# Reading a nanobody interface, mutant by mutant

The target is bis(5'-nucleosyl)-tetraphosphatase [asymmetrical], from the Terrabacteria group.

Target sequence: MKKEKSCGAIVIKKDADGYKTLLIKHNKGHWSFPKGHVENNETEEQTALREIKEETNLDVSLDTRFRRVSTYSPYEGAVKDVVFFIAEAKSGDIRPQIEEVSTCKWLDFDKAENLITFKNDKNIFREAKDFIAEHYQ

Starting nanobody, numbered sequentially rather than by an antibody scheme: EVQLVESGGGVVQPGGSLRLSCAASGFKNGIVREYWYRQAAGIERELIASISKDQSQHYVDSVKGRFTISRDNSENTMYLQMNSLRAEDTGLYYCAAHLPESPEVNVYWGQGTLVTVSS

The two are predicted to dock like this:
């Protein structure tokens, strides 16, 4: 049984219209949050920061009080865990990692929830919305 | 609408030179960054150089000192000058670009131009 692990974050920002989150359209056509495989001896936090920087060029502050794991089988004989934190974007321009990403898009939460491709990611995002409503202004 | 078209590929001997062009159309004011990638047989596409709107340049180590990226903003064309070519430079060369956010950031790719370095 092969085990895989990825880490990423639900990246948010607050603008004049309220909170937005960043979704990425992958070259394969699905919409998700920035994430990627743990490399070497990285911690979950190090992986999430590196992958967000690689895929979007954004600098962020992680909020590890929110941590959720999606577990699924990506192919026969494998199990994958994806760890999601929440992250607040700092200033900076998006630069997509064009090898893997065709679009980066900021969306209000309702539109983002509708656009997310996979049900597990939608469920985690819904929990993140509750956390944000409770802990963010 | 937005299109990137590479040209200038060909067959050249080791130690030779080629100049690749990437003509861009369908842009108003603003490619944020343009890229050259190459893909050798059996290998994933790799970044080799990029240039930003402000002319800041980046190169991977394997091409530093041999390749020069440049941009002619008046002609909306990016160039890759390739000198001291080696057999390992053989591959399909792609240009790519991304535009300013409005409201999303989209990525565009060209179709590629073939470079063959052989004696």
């Amino acid at each position: 049984m092969k085990k895989e692990k990825s880490c990423g974050a639900i990246v948010i920002k607050k603008d004049a219209d309220g909170y937005k989150t960043l979704l990425i359209k992958h070259n394969k056509g699905h919409w998700s949050f920035p994430k990627g495989h743990v490399e070497n001896n990285e911690t979950e936090e190090q992986t999430a920061l590196r992958e967000i920087k690689e895929e979007t060029n954004l600098d962020v502050s992680l909020d590890t009080r929110f941590r959720r794991v999606s577990t699924y089988s990506p192919y026969e004989g494998a199990v994958k865990d994806v760890v999601f934190f929440i992250a607040e974007a700092k200033s900076g321009d998006i630069r997509p990692q064009i090898e893997e990403v065709s679009t980066c898009k900021w969306l209000d939460f309702d539109k983002a929830e509708n656009l997310i491709t996979f049900k597990n990611d939608k469920n985690i995002f819904r929990e993140a919305k509750d956390f944000i409503a409770e802990h963010y202004q | 609408e937005v299109q990137l078209v590479e040209s200038g590929g060909g067959v050249v001997q080791p130690g030779g030179s080629l100049r690749l062009s990437c003509a861009a159309s369908g842009f108003k004011n603003g490619i944020v960054r343009e890229y050259w990638y190459r893909q050798a047989a059996g290998i994933e596409r790799e970044l080799i150089a990029s240039i930003s709107k402000d002319q800041s340049q980046h190169y991977v180590d394997s091409v530093k000192g041999r390749f020069t990226i440049s941009r002619d903003n008046s002609e909306n064309t990016m160039y890759l000058q390739m000198n001291s070519l080696r057999a390992e430079d053989t591959g399909l060369y792609y240009c790519a670009a991304h535009l300013p956010e409005s409201p999303e950031v989209n990525v565009y790719w060209g179709q590629g131009t073939l470079v063959t370095v052989s004696s």

Every structure and binding outcome here is computed, and none has been measured.

## Mutant 1

Would the nanobody bind better or worse with aspartate 54 to asparagine, histidine 98 to lysine and asparagine 106 to serine?

Prediction: Far worse than the starting design, which remains the running best.

In the starting CDR3 loop, His98 rests against target Arg95 and Pro96, and Asn106 hydrogen-bonds to target Thr103. Asp54, in CDR2, has no lasting contact. The mutant cannot be placed reliably, perhaps because lysine brings a positive charge beside the target's arginine.

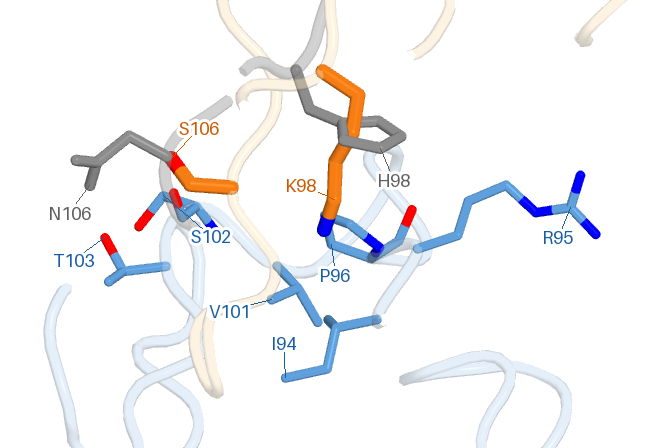
Histidine 98 to lysine and asparagine 106 to serine are overlaid on the earlier pose, with old side chains gray, new ones orange and target residues, including Arg95, Pro96 and Thr103, blue. Here and below, any dashes link polar atoms that lie close in one sampled model; the text goes by what most predictions agree on, which may be fewer bonds.

## Mutant 2

What do valine 105 to methionine and asparagine 106 to threonine do to the strength of the complex?

Prediction: They weaken it greatly.

The binder's Val105 sits against target Ile94 and Pro96 while its backbone hydrogen-bonds to that of Cys104, on a target strand. No convincing complex emerges for the mutant. A longer side chain may disturb that pairing, and threonine may miss the bond to target Thr103.

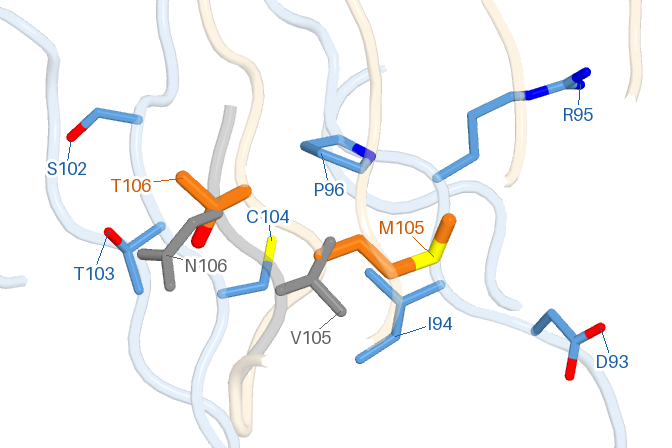
Valine 105 to methionine and asparagine 106 to threonine are overlaid on the earlier pose near target Ile94, Thr103 and Cys104.

## Mutant 3

Are arginine 33 to phenylalanine, histidine 98 to phenylalanine and proline 103 to aspartate tolerated without loss of affinity?

Prediction: Yes, and affinity even improves greatly. This becomes the running best.

Binder Pro103 had no steady partner. Asp103 forms salt bridges with target Lys13 and Lys20, lies against target Trp106 and shares a backbone hydrogen bond with it. In CDR1, Phe33 still touches target Arg95, without arginine's like charge, while binder Phe98 keeps histidine's contacts. Better charge matching plausibly helps at both sites, though no substitution is tested alone.

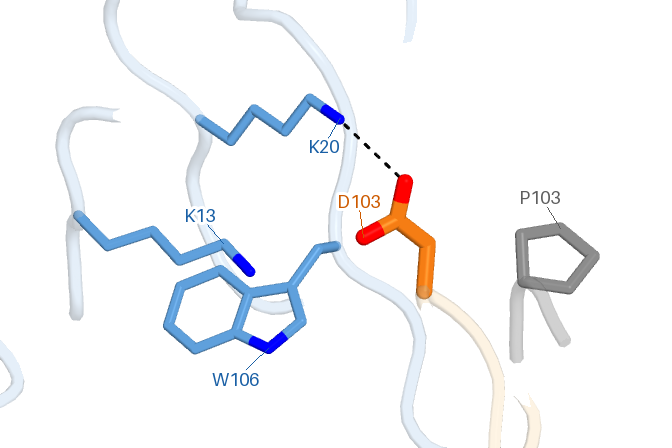
Proline 103 to aspartate is shown with target Lys13, Lys20 and Trp106.

## Mutant 4

What's the likely effect of phenylalanine 98 to tryptophan and asparagine 106 to aspartate?

Prediction: Likely a large loss in binding.

The binder's Trp98 still meets target Arg95 and Pro96, and its Asp106 still hydrogen-bonds to target Thr103. The contacts do not explain the loss.

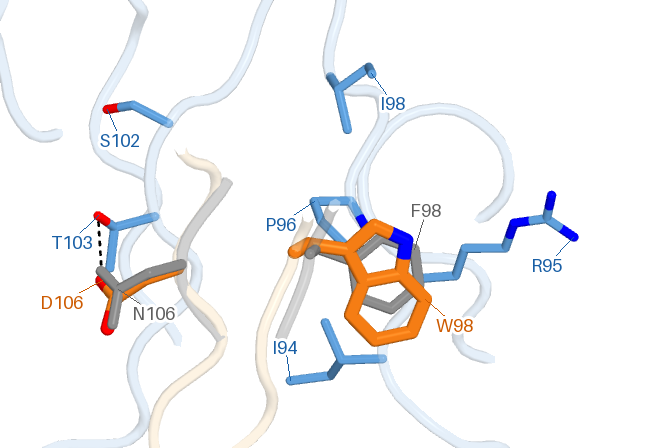
Phenylalanine 98 to tryptophan and asparagine 106 to aspartate appear with target Arg95, Pro96 and Thr103.

## Mutant 5

What's the binding verdict on phenylalanine 33 to tyrosine, tyrosine 35 to tryptophan and asparagine 106 to leucine?

Prediction: Unfavorable, with much weaker binding.

Binder Phe33 and Tyr35 lean on Arg95 and Ile98, respectively, in a target loop. The mutant's placement is uncertain. Larger rings may crowd that loop, and leucine's side chain cannot hydrogen-bond to target Thr103.

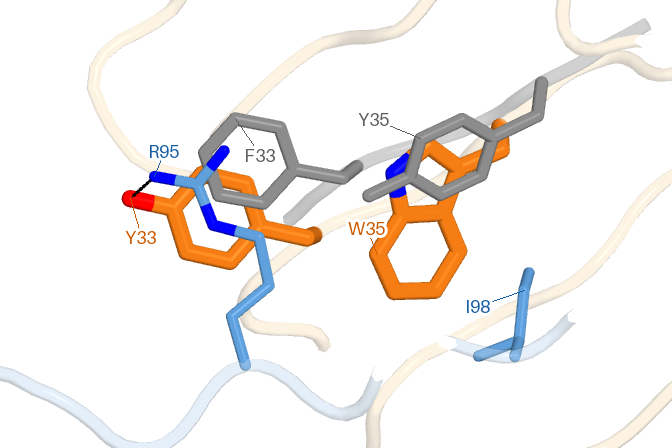
Tyrosine 35 to tryptophan and phenylalanine 33 to tyrosine appear with target Arg95 and Ile98.

## Mutant 6

Does the nanobody bind better with phenylalanine 33 to leucine, phenylalanine 98 to glutamate and valine 105 to isoleucine?

Prediction: No, far worse.

Two rings that touched target Arg95 disappear, and no dependable pose remains. Glutamate could complement the arginine's charge, but may be a poor replacement for a ring against target Pro96. Isoleucine also adds bulk near target Ile94.

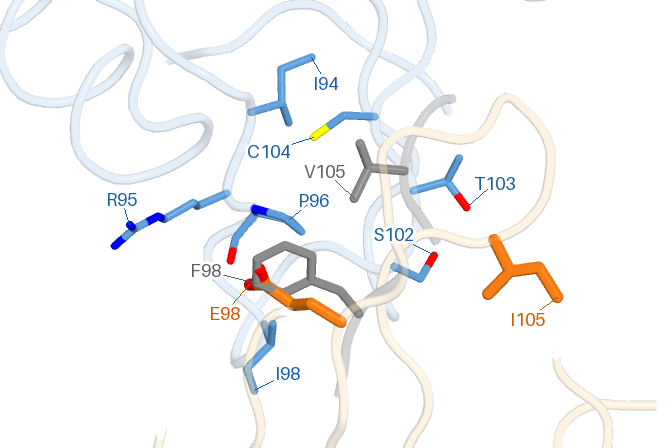
Valine 105 to isoleucine and phenylalanine 98 to glutamate are overlaid on the earlier pose near target Ile94, Arg95 and Pro96.

## Mutant 7

Would a mutant with aspartate 103 to glycine, valine 105 to aspartate and valine 107 to alanine bind better or worse than the running best?

Prediction: Far worse.

Binder Val107 nestles against target Pro96, Ile98 and Ser102, pairing backbones with the serine. Alanine offers less surface there, aspartate puts a charge in a nonpolar spot, and glycine cannot bridge to the target's lysines. Any of these could explain why the mutant has no clear pose.

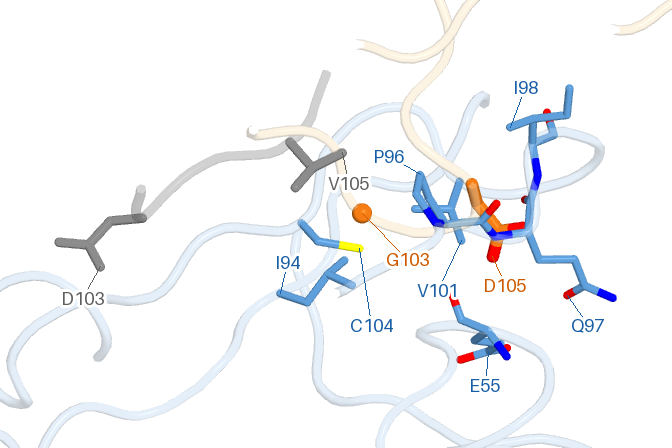
Valine 105 to aspartate and aspartate 103 to glycine are overlaid on the earlier pose with target Ile94, Pro96 and Cys104.

## Mutant 8

What do aspartate 103 to tryptophan, glutamate 104 to histidine and valine 107 to tyrosine do to the strength of the complex?

Prediction: They weaken it sharply.

Binder Glu104 touches target Thr103 and forms a salt bridge with target Lys105. The mutant, which cannot be positioned with confidence, drops both this acid and its neighbor. Lost charge pairing is a likely cost, and tyrosine may overfill the valine's space.

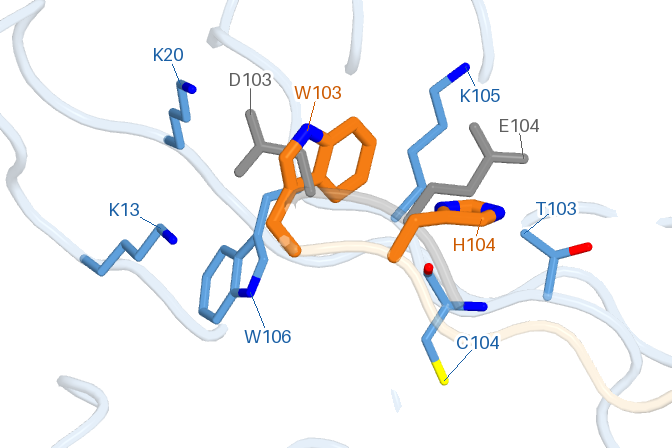
Aspartate 103 to tryptophan and glutamate 104 to histidine are overlaid on the earlier pose near target Lys13, Lys20 and Lys105.

## Mutant 9

Are phenylalanine 33 to valine and phenylalanine 98 to tyrosine tolerated without loss of affinity?

Prediction: Yes, and affinity improves. Both join Asp103 in the new running best.

Binder Val33 makes no steady contact, while Tyr98 keeps a ring against target Arg95 and Pro96. In this model, that arginine also forms a salt bridge with binder Glu34 and a hydrogen bond with binder Tyr35. A smaller residue 33 may leave room for those partners, but its effect cannot be separated from the tyrosine's.

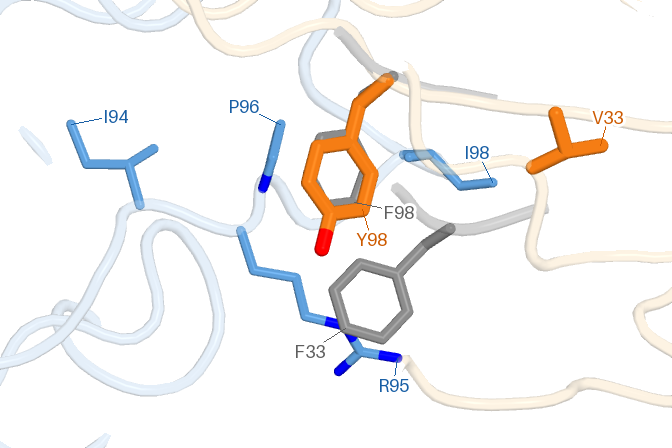
Phenylalanine 98 to tyrosine and phenylalanine 33 to valine appear with target Arg95 and Pro96.

## Mutant 10

What's the likely effect of lysine 53 to arginine, valine 105 to aspartate and valine 107 to isoleucine?

Prediction: Likely a steep loss in binding.

The binder shifts. Its Asp105 finds a salt bridge with target Lys25, its Arg53 grazes target Asp93, and its Ile107 stays against target Ile98 but leaves Pro96. The backbone bonds to target Cys104 and Ser102 are gone.

Target Arg95 trades binder Glu34, Tyr35 and Tyr98 for Val33 and His58, while binder Tyr35 bonds to the backbone of target Pro96. The new contacts apparently cannot repay the lost ones.

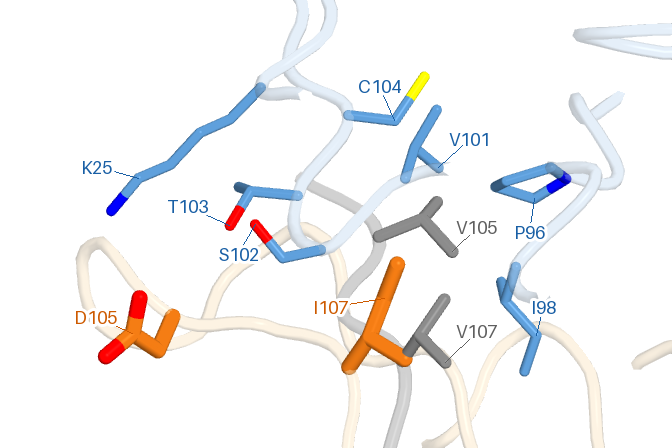
Valine 107 to isoleucine and valine 105 to aspartate appear with target Lys25, Ile98 and Ser102.

## Mutant 11

What's the binding verdict on glutamate 34 to methionine and valine 107 to alanine?

Prediction: Unfavorable, with far weaker binding.

Methionine cannot keep the salt bridge to target Arg95, and alanine has less reach toward target Pro96 and Ile98. The modelled complex becomes unreliable, and either substitution could be responsible.

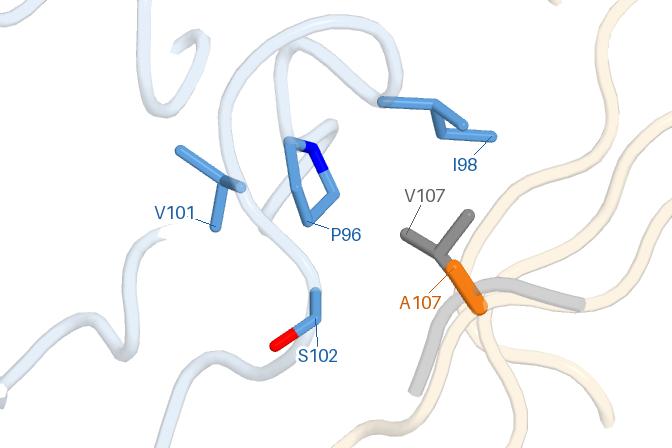
Valine 107 to alanine is shown with target Pro96, Ile98, Val101 and Ser102.

## Mutant 12

Does the nanobody bind better with tyrosine 35 to arginine, glutamate 104 to phenylalanine and valine 105 to methionine?

Prediction: No, much worse.

A hydrogen-bond partner of target Arg95 becomes a like charge, target Lys105 loses its acid, and a longer side chain must fit beside target Ile94. With no trustworthy pose for the mutant, all three remain possible causes.

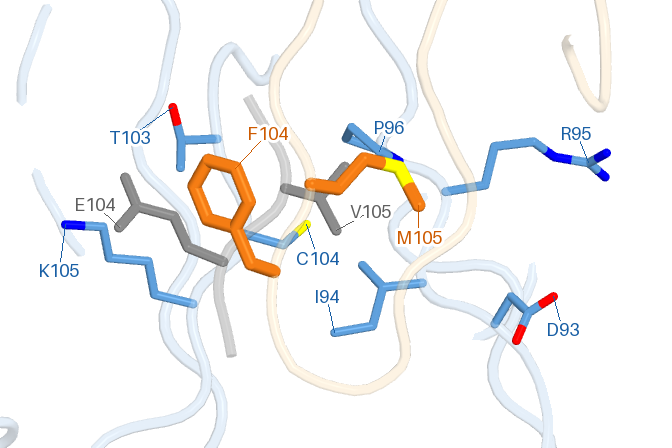
Valine 105 to methionine and glutamate 104 to phenylalanine appear with target Ile94, Pro96 and Lys105.

## Mutant 13

Would a mutant carrying tyrosine 98 to glycine, aspartate 103 to lysine and glutamate 104 to threonine bind the target better or worse than the running best?

Prediction: Far worse.

Glycine removes the ring covering target Arg95 and Pro96, and the acidic pair facing the target's lysines becomes net positive. Lost packing and charge repulsion probably combine, and no clear binding mode emerges.

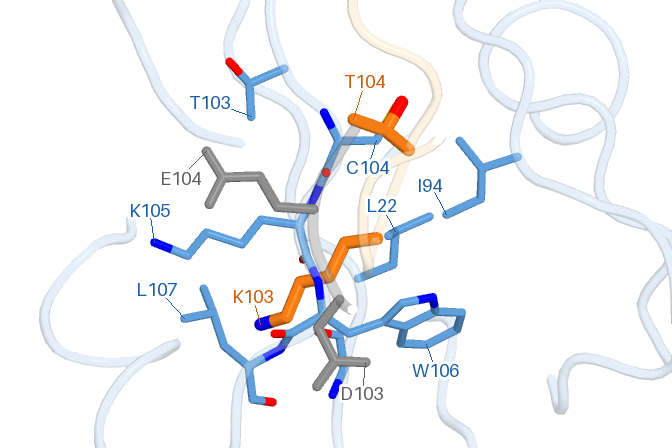
Aspartate 103 to lysine and glutamate 104 to threonine are overlaid on the earlier pose near target Thr103, Lys105 and Trp106.

## Mutant 14

What do tyrosine 35 to phenylalanine, tyrosine 98 to arginine and valine 105 to alanine do to the strength of the complex?

Prediction: They weaken it severely.

Phenylalanine lacks tyrosine's hydroxyl for bonding to target Arg95, and the new arginine may repel that same residue. Alanine would also cover less of target Ile94 and Pro96. Where the mutant sits is unresolved.

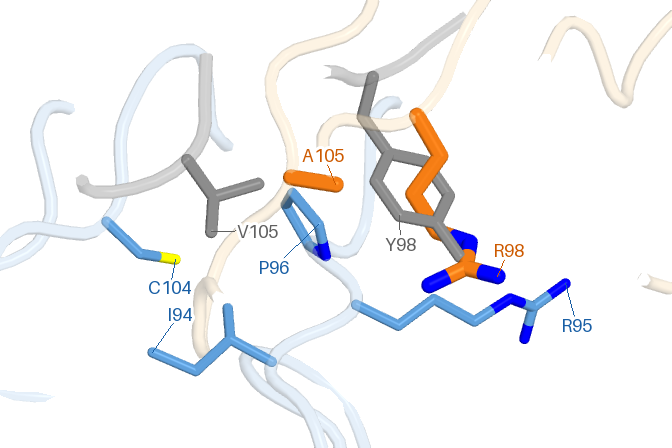
Valine 105 to alanine and tyrosine 98 to arginine are overlaid on the earlier pose near target Ile94, Arg95 and Pro96.

## Mutant 15

Are aspartate 103 to glutamine and valine 107 to histidine tolerated without loss of affinity?

Prediction: No, much of the affinity is lost.

Binder Asp103 lies near the like charge of target Asp15. Glutamine would relieve that, but forfeits the salt bridges to target Lys13 and Lys20. Histidine, larger and more polar than valine, may also fit poorly by target Pro96. The mutant yields no credible pose.

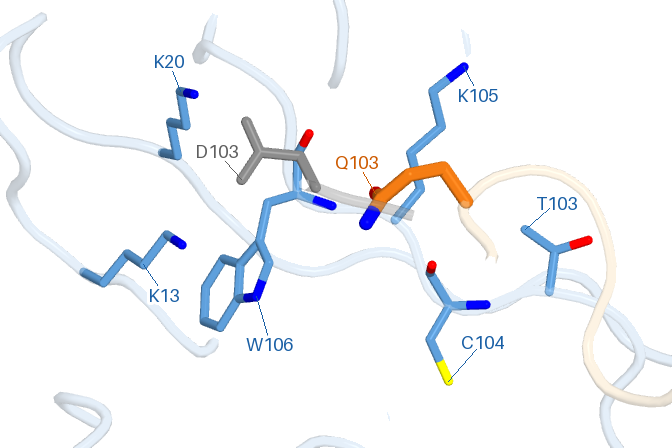
Aspartate 103 to glutamine is overlaid on the earlier pose near target Lys13, Lys20 and Trp106.

## Mutant 16

What's the likely effect of glutamate 34 to methionine, aspartate 103 to proline and glutamate 104 to proline?

Prediction: Likely a major loss in binding.

The acids paired with target Arg95, Lys13, Lys20 and Lys105 all vanish, and the binder's position becomes doubtful. Prolines also restrict the backbone and lack an amide hydrogen, which may hinder pairing with the target strand.

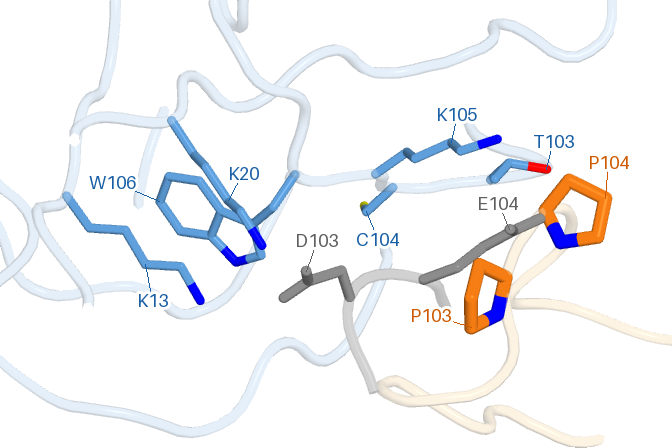
Aspartate 103 to proline and glutamate 104 to proline are overlaid on the earlier pose near target Lys13, Lys20 and Lys105.

## Mutant 17

What's the binding verdict on tyrosine 35 to arginine and glutamate 104 to arginine?

Prediction: Unfavorable, with weaker binding.

Binder Arg35 still touches target Ile98, now joined by binder Ala96, and gains a salt bridge with target Glu99. However, the new arginines sit beside like charges at target Arg95 and Lys105, where there had been a hydrogen bond and a salt bridge. Binder Asp103 also loses its lysine partners, though it escapes target Asp15. The charge costs seem to outweigh the gains.

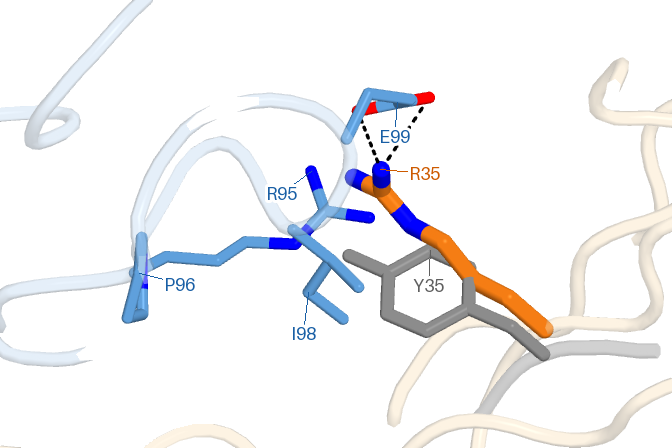
Tyrosine 35 to arginine is shown with target Arg95, Ile98 and Glu99.

## What this target wants from a binder

The best design overall is mutant 9, which differs from the start by arginine 33 to valine, histidine 98 to tyrosine and proline 103 to aspartate. It is predicted to bind far better than the start, with moderate confidence in its interface.

Final sequence: EVQLVESGGGVVQPGGSLRLSCAASGFKNGIVVEYWYRQAAGIERELIASISKDQSQHYVDSVKGRFTISRDNSENTMYLQMNSLRAEDTGLYYCAAYLPESDEVNVYWGQGTLVTVSS

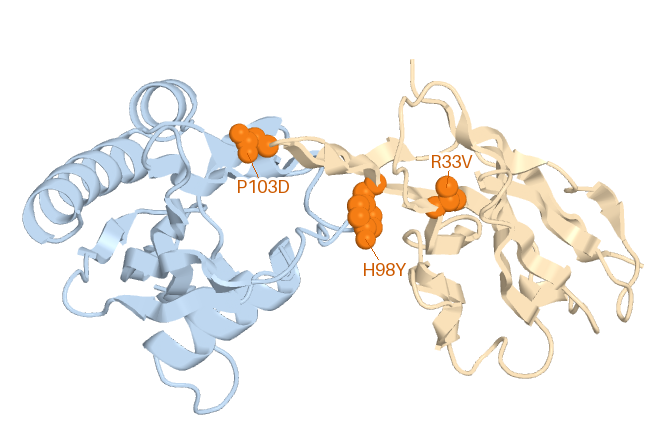
The final complex shows the target in pale blue, the binder in pale orange and the side chains that differ from the start as orange spheres.

The predictions favor a CDR3 that runs along the target's strand, with binder residues 103, 105 and 107 making backbone hydrogen bonds to target Trp106, Cys104 and Ser102. Acids at binder 103 and 104 meet the target's lysines, compact valines at 105 and 107 flank target Pro96, and binder Asn106 bonds to target Thr103.

Around target Arg95, the favored binder offers a tyrosine ring at 98, an acid at 34, a hydrogen-bonding tyrosine at 35 and a small neutral residue at 33. Its Tyr35 and framework residues Tyr37 and Trp109 surround target Ile98, with Tyr37 also bonding to target Glu99. Neither of those framework positions is varied here.

The predictions disfavor positive charges facing the target's arginine and lysines, removal of the paired acids, and changes in size or polarity at the two CDR3 valines. Every mutant that replaces binder Asn106 also fares much worse. Because substitutions always come in groups, these preferences are firmer as a pattern than at any single position.